Variants of a helical minibinder against Porphyromonas ThiJ

Target, thiamine biosynthesis protein ThiJ from Porphyromonas: MSKTAYIILADGFEETEAMGAWDALRRGGVEATFVSINDTTSVEGAHGLHFTADHTIDEIRRQPADAIALPGGATGTENLYQSDKVRDLITSQLRDGRLVGAMCAAPSVLGRMGLLRGKRATAYPGWEKYLEGAEVVETEAVVDGQIITARGPRYCFAYGVAILSQLEGRDKAAEVARGLLLHEQVAPLDI

Starting binder, 64 residues: NRLTQDDRDELEFIRKDARRFLRDIVESGRSGRMPLAEAAKLYPVSKKNYARRRAKVLRRAAAR

Predicted structure:
Amino acid sequence: MSKTAYIILADGFEETEAMGAWDALRRGGVEATFVSINDTTSVEGAHGLHFTADHTIDEIRRQPADAIALPGGATGTENLYQSDKVRDLITSQLRDGRLVGAMCAAPSVLGRMGLLRGKRATAYPGWEKYLEGAEVVETEAVVDGQIITARGPRYCFAYGVAILSQLEGRDKAAEVARGLLLHEQVAPLDI
Amino acid sequence: NRLTQDDRDELEFIRKDARRFLRDIVESGRSGRMPLAEAAKLYPVSKKNYARRRAKVLRRAAAR
Repeated sequence: MSKTAYIILADGFEETEAMGAWDALRRGGVEATFVSINDTTSVEGAHGLHFTADHTIDEIRRQPADAIALPGGATGTENLYQSDKVRDLITSQLRDGRLVGAMCAAPSVLGRMGLLRGKRATAYPGWEKYLEGAEVVETEAVVDGQIITARGPRYCFAYGVAILSQLEGRDKAAEVARGLLLHEQVAPLDI
Repeated sequence: NRLTQDDRDELEFIRKDARRFLRDIVESGRSGRMPLAEAAKLYPVSKKNYARRRAKVLRRAAAR
């Protein structure tokens, strides 16, 4: 059976981070879908993308996924953090031994819930102070048990590949990473 | 209505969390750690969300 993942979208979500995680997971054969925390499937991204998610969070309440992933965006992160439904989803996910990913500002959701105490984690620069009790590391992505965190929008594919590695194993993740050119070394952008 | 100890603890948490986070948004915008335009957008959203969260606890208590 295919593994499943929900990308959890609030108004203000970082478009690249949501899509990058979704794309990497899909390349790995994971059934990744988008879930709106709104009452409807309509969601607006941080940079103005008008997006229609696959589900609302109410619709998937009794259909747990193997992983959930939180994109960042300052406003999107705030809306995720303030949602009782999102907090309940995260709590249920962890209680049942399933995976939770969060990147950019979104690891602050887990930190402010007290879920990162004693764990290694990363976040967007300036958001690390909300990773209460964590060992903050400066890497593209960190896997620590059930929790995957990632640093910022540049690393959206590394984030998805890190989640994939926990769902399908390192060989599948490495295969997808190669296809995404994550190990390619080329001259940096000259601007 | 009758606020339980859990309700009072939740309200106190919301108050402390809001005070810290809203102050941090202002300070981040002033220092340049967060773009000023981003801080200006985030602050009213966060303030409204905290008010909504507090009101929800009070409505839930009143319904008991």

The site was mostly helical. The binder's first helix lay against target Y81, R112, W127, K129, Y130 and E132, and its second ran along target A74, T75, E78, N79, Q82 and D84. All structures and outcomes here were predicted rather than measured, and real binding may differ. Each variant was made from the baseline, the best design up to that point, and every mutation refers to the binder.

The K56I variant's affinity was estimated to be lower than that of the starting baseline. K56, on the binder's second helix, had formed a salt bridge with target D84. Isoleucine has no charge to pair with that carboxylate, which may explain the loss, although the variant could not be placed reliably on the target. K56 was kept.

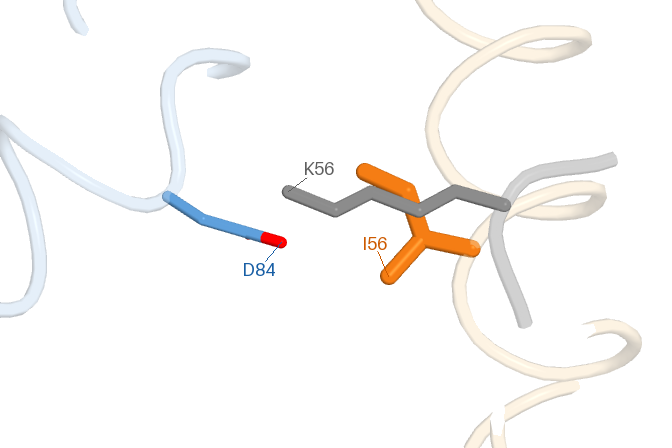
K56I near target D84, with the old side chain in gray, the new one in orange and the target in blue. These views use one predicted model apiece and draw its polar contacts as dashes; the text follows the consensus of the predictions, so the two can differ.

Computationally, the binder carrying F13L+R23G bound far more favorably than the baseline. Both positions were on the first helix. Binder F13 had only grazed target Y81, L13 made no lasting contact, and neither arginine nor glycine at position 23 engaged the target. The contacts did not explain the gain, and neither mutation could be credited alone. The double mutant became the baseline.

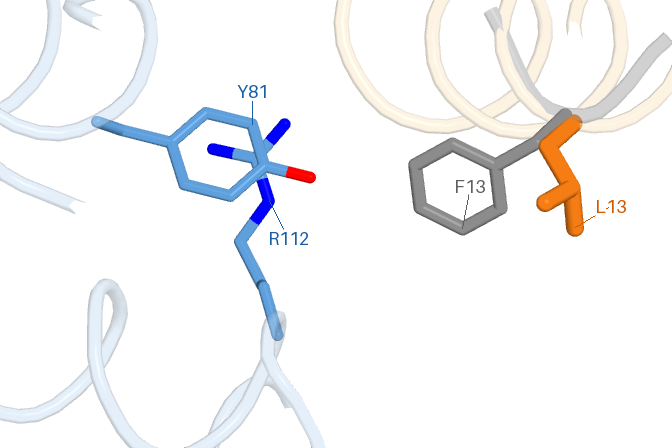
F13L, shown with target Y81 and R112.

D17Y was likely a large setback. On the binder's first helix, D17 had hydrogen-bonded to target Y81, rested against it and formed a salt bridge with target R112. The tyrosine variant had no dependable bound arrangement. A bulky, neutral ring presumably gave up the charge pairing and fitted poorly in a spot that suited a short carboxylate. The baseline stood.

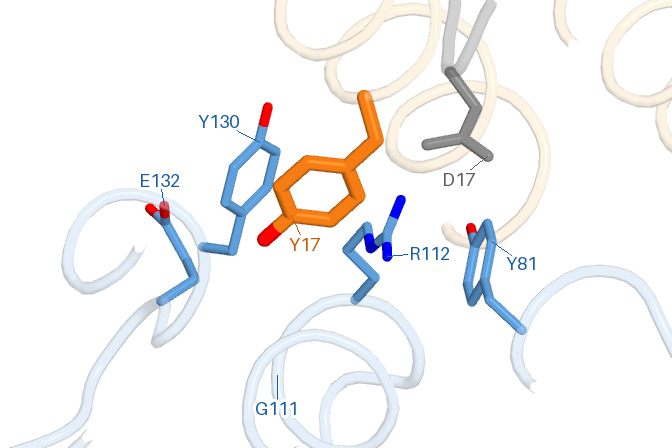
D17Y among target Y81, G111, R112, Y130 and E132.

Engineered into the baseline, R33Y was predicted to loosen binding sharply. R33, in the loop between the binder's helices, had made only glancing contact with target P125 and G126, and with tyrosine there the complex could not be modelled with confidence. So faint a contact did not account for so large a loss. R33 stayed.

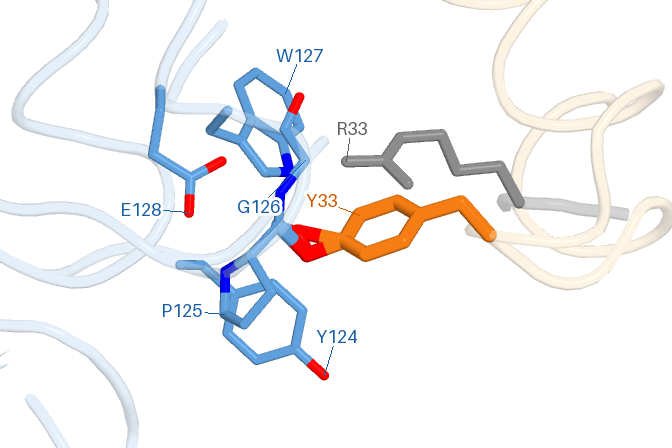
R33Y beside target Y124, P125, G126, W127 and E128.

The R33Q+V45R variant, modelled with the target, seemed a much weaker binder and was dropped. It replaced the same loop arginine along with the second-helix valine that had rested on target T75, and no trustworthy placement emerged. A long, charged arginine may have been a poor substitute in that compact contact, but replacing R33 had already proved costly, so the blame could not be assigned.

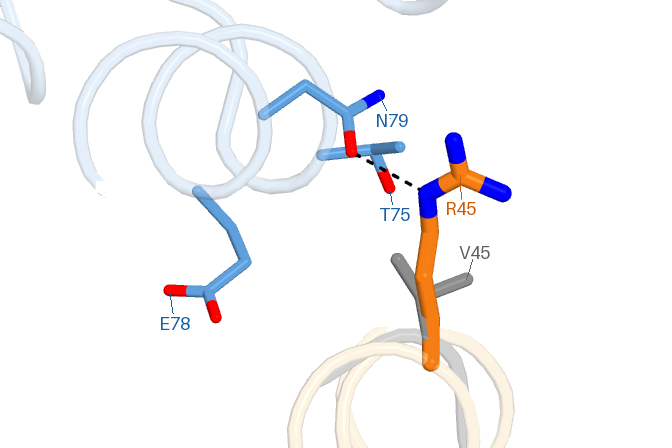
V45R with target T75, E78 and N79.

The K56R variant's affinity was estimated to be far below the baseline's. Arginine formed a salt bridge with target D84 just as lysine had, so the contacts offered no explanation. Taken with K56I, this suggested that the position preferred lysine in particular, and that conserving the positive charge was not enough. K56 was again retained.

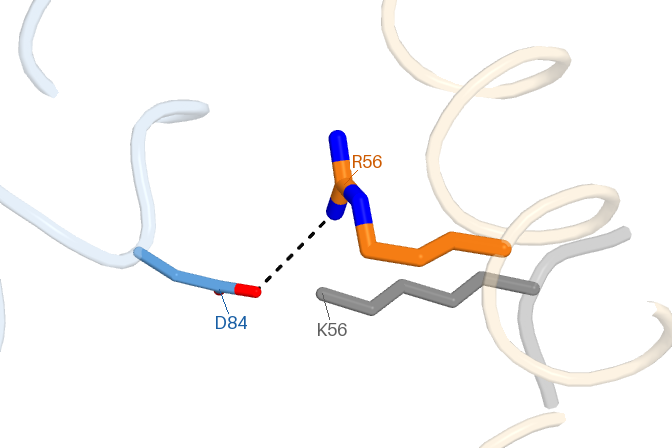
K56R next to target D84.

In the computation, the binder carrying S46A bound more favorably than the baseline. S46, on the binder's second helix, had sat against target E78 and hydrogen-bonded to it. Alanine kept the packing without the hydrogen bond. Alanine favors helices more than serine does and has no hydroxyl to strip of water on binding, which may have outweighed the lost bond. S46A was carried forward.

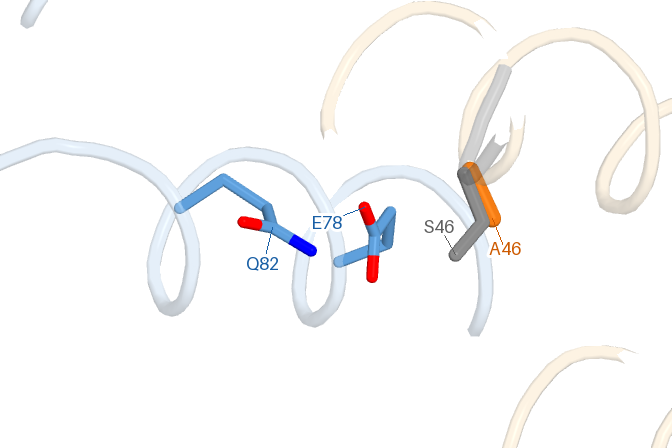
S46A with target E78 and Q82.

N49H was likely a major step backward. Binder N49, on the second helix, had hydrogen-bonded to target E78 and N79 while lying against target Q82. Histidine held the N79 and Q82 contacts but lost the bond to E78. Elsewhere, binder D17 stopped packing against target Y81, binder F21 met target E78, and binder R33 approached the like-charged target K129. The ring probably could not reproduce the amide's hydrogen-bonding geometry, and N49 was kept.

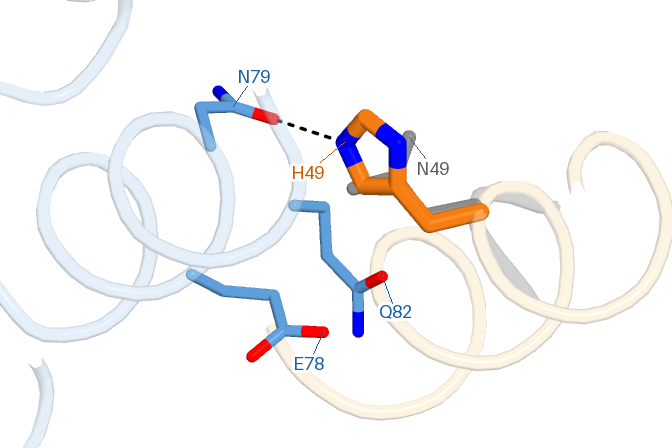
N49H facing target E78, N79 and Q82.

Introduced into the baseline, L42F was expected to weaken binding greatly. Binder L42 had nestled against target A74 and E78 from the second helix, whereas the phenylalanine variant found no convincing position on the target. Both side chains are hydrophobic, so the likelier problem was the size and rigid shape of the ring. The mutation was discarded.

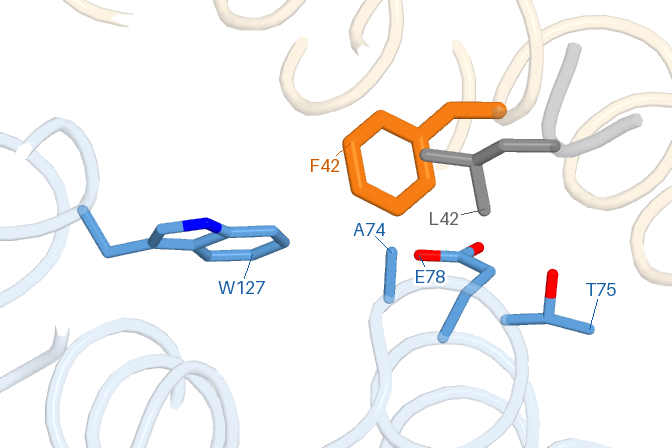
L42F with target A74, T75, E78 and W127.

Modelled in complex with the target, the S28D variant appeared to be a stronger binder. S28, on the binder's first helix, had no persistent target contact, while aspartate formed a salt bridge with target K129. Binder D24 gave up its own bridge to that lysine, and binder R33 came close to it. The lysine had thus changed partners, and the new pairing may have been better placed or may have offset the nearby arginine's charge. S28D joined the baseline.

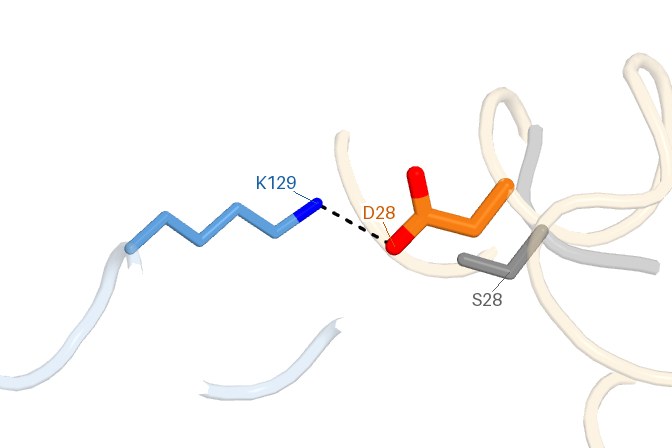
S28D beside target K129.

The affinity of K41N+Y50R was estimated to be much lower than the baseline's. Both mutations were on the second helix. K41 had brushed target A46 and T75, and N41 brushed only T75. Y50 had lain against target Q82 and hydrogen-bonded to target R112; R50 instead paired with target E78 and put a positive charge near R112. Binder R53 gained a salt bridge to target D84, but binder D17 lost its hold on target Y81. Repulsion and lost packing at position 50 were plausible causes, though K41N could not be excluded. Neither was kept.

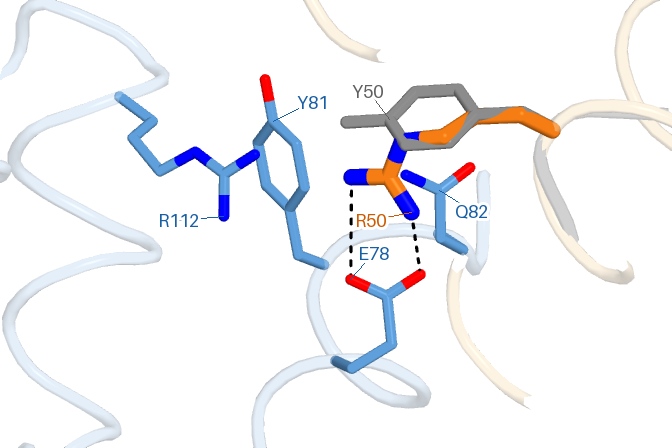
Y50R among target E78, Y81, Q82 and R112.

Computationally, the binder carrying D24W bound less favorably than the baseline. D24, on the binder's first helix, had pressed against target K129 and Y130 and hydrogen-bonded to the tyrosine. Tryptophan kept the packing and extended it to target W127, but lost the hydrogen bond. The added aromatic surface apparently did not repay the loss of that bond and of a negative charge near the lysine. D24 remained.

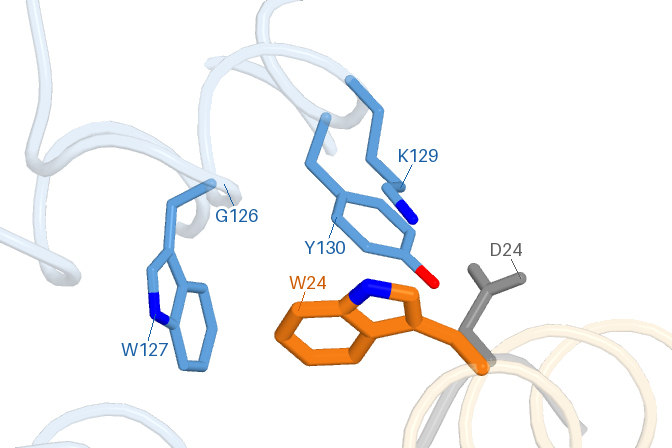
D24W with target G126, W127, K129 and Y130.

F21E was likely a severe setback. From the first helix, binder F21 had packed against target R112, W127 and Y130, and the glutamate variant yielded no reliable complex. Although a target arginine was available as a partner, this largely aromatic patch probably needed a broad nonpolar face more than a charge. The baseline was unchanged.

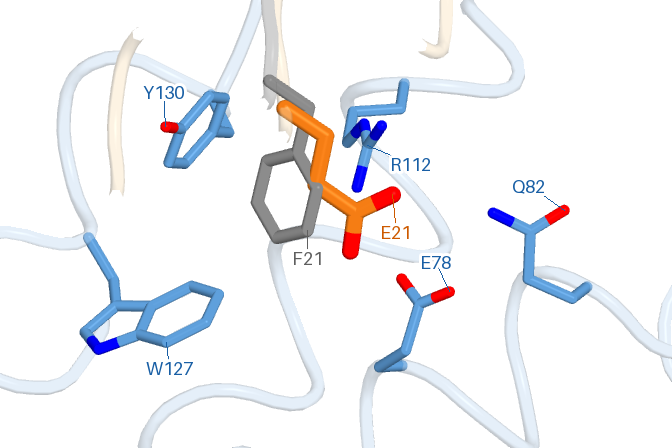
F21E, laid onto the earlier design's pose, with target E78, Q82, R112, W127 and Y130.

Built into the baseline, F21L+V26A was predicted to loosen binding markedly. Leucine at position 21 still touched target R112 and Y130 but no longer reached target W127. Position 26, also on the first helix, had no stable target contact as valine or alanine. The missing aromatic contact was the more obvious explanation, but an effect of V26A on the binder's own fold could not be separated from it. The pair was set aside.

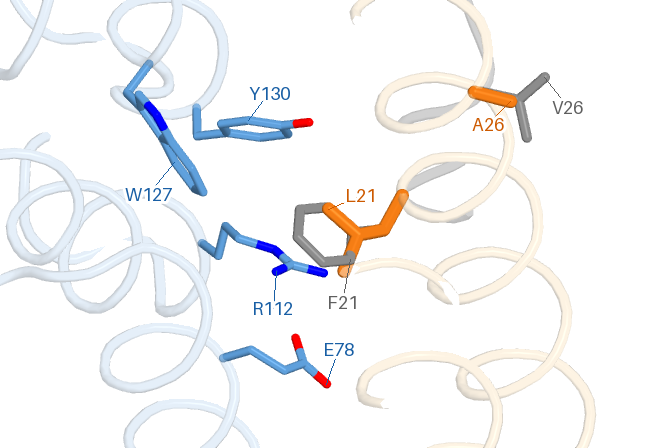
F21L+V26A with target E78, R112, W127 and Y130.

The D17K variant, as modelled, seemed a far weaker binder. The aspartate's hydrogen bond and packing with target Y81 and its salt bridge with target R112 gave way to a lysine that only skimmed both residues. Binder Y50 also lost its packing against target Q82, while binder R53 gained bonds to target D84 and the Q82 backbone. Together with D17Y, this pointed to a need for a small acidic group facing target R112. D17 was kept.

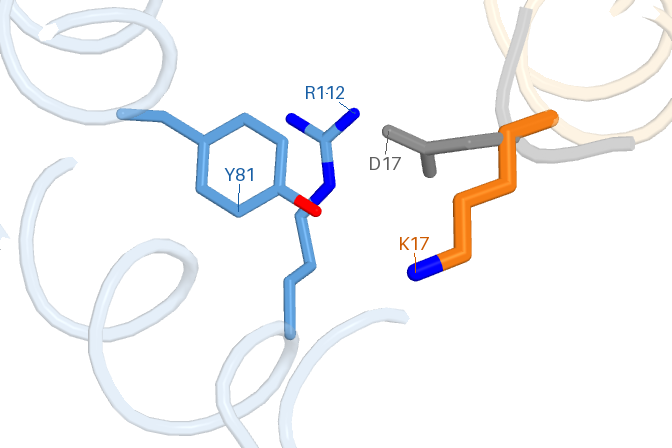
D17K near target Y81 and R112.

The D9E variant's affinity was estimated to be close to the baseline's. Neither residue at this first-helix position made steady contact with the target, so lengthening the side chain while conserving its charge presumably left the interface undisturbed. The mutation was not adopted.

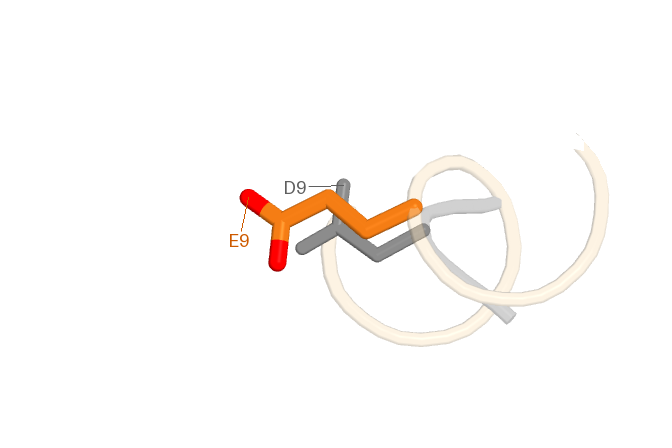
D9E, with no target residue close enough to be drawn.

Computationally, the binder carrying L13F+I14L bound comparably to the baseline, which was retained. Restoring F13 brought back the light touch on target Y81, while its first-helix neighbor at position 14 stayed out of the interface. Binder Y50 lost its contacts with target Q82 and R112, but binder R52 and R53 made new ones with Q82, and binder F21 met target E78. These shifts may have cancelled out. The result hinted that R23G mattered more than F13L in the earlier gain, though I14L and the intervening mutations left that unproven.

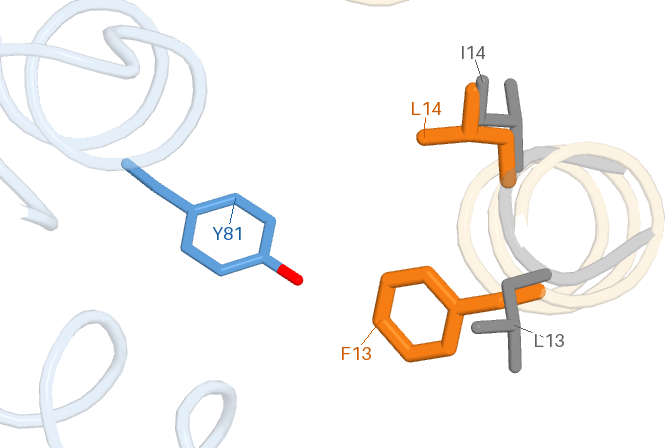
L13F+I14L with target Y81.

The best design overall carried F13L+R23G+S28D+S46A. It had a confidently modelled interface and was predicted to bind far better than the start.

Final binder: NRLTQDDRDELELIRKDARRFLGDIVEDGRSGRMPLAEAAKLYPVAKKNYARRRAKVLRRAAAR

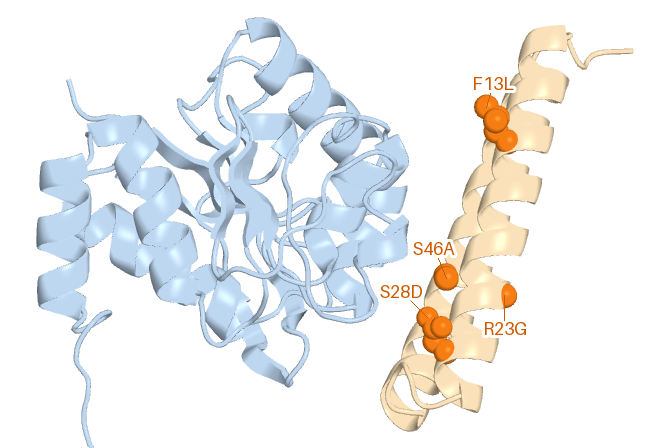
The whole final complex, with the target in pale blue, the binder in pale orange and the side chains that differ from the start as orange spheres.

On the binder's first helix, the predictions favored an aromatic residue flanked by acids: F21 against target R112, W127 and Y130, D17 paired with target Y81 and R112, D24 hydrogen-bonded to target Y130, and D28 facing target K129. On the second helix they favored modestly sized side chains along the target helix, with L42 against target A74 and E78, alanine at binder position 46 against target E78, and the N49 amide bridging target E78 and N79. Lysine was preferred at position 56, opposite target D84. Binder V45 and Y50 also seemed worth keeping, though they were changed only in double mutants, while binder R20, E38 and R53 contacted the target but were never varied.

The predictions disfavored positive charge near target R112, loss of the ring at binder position 21, and bulkier rings at binder positions 17, 24, 42 and 49. They also argued against replacing binder R33 despite its sparse contacts, and against assuming that arginine could stand in for binder K56 because it made the same salt bridge.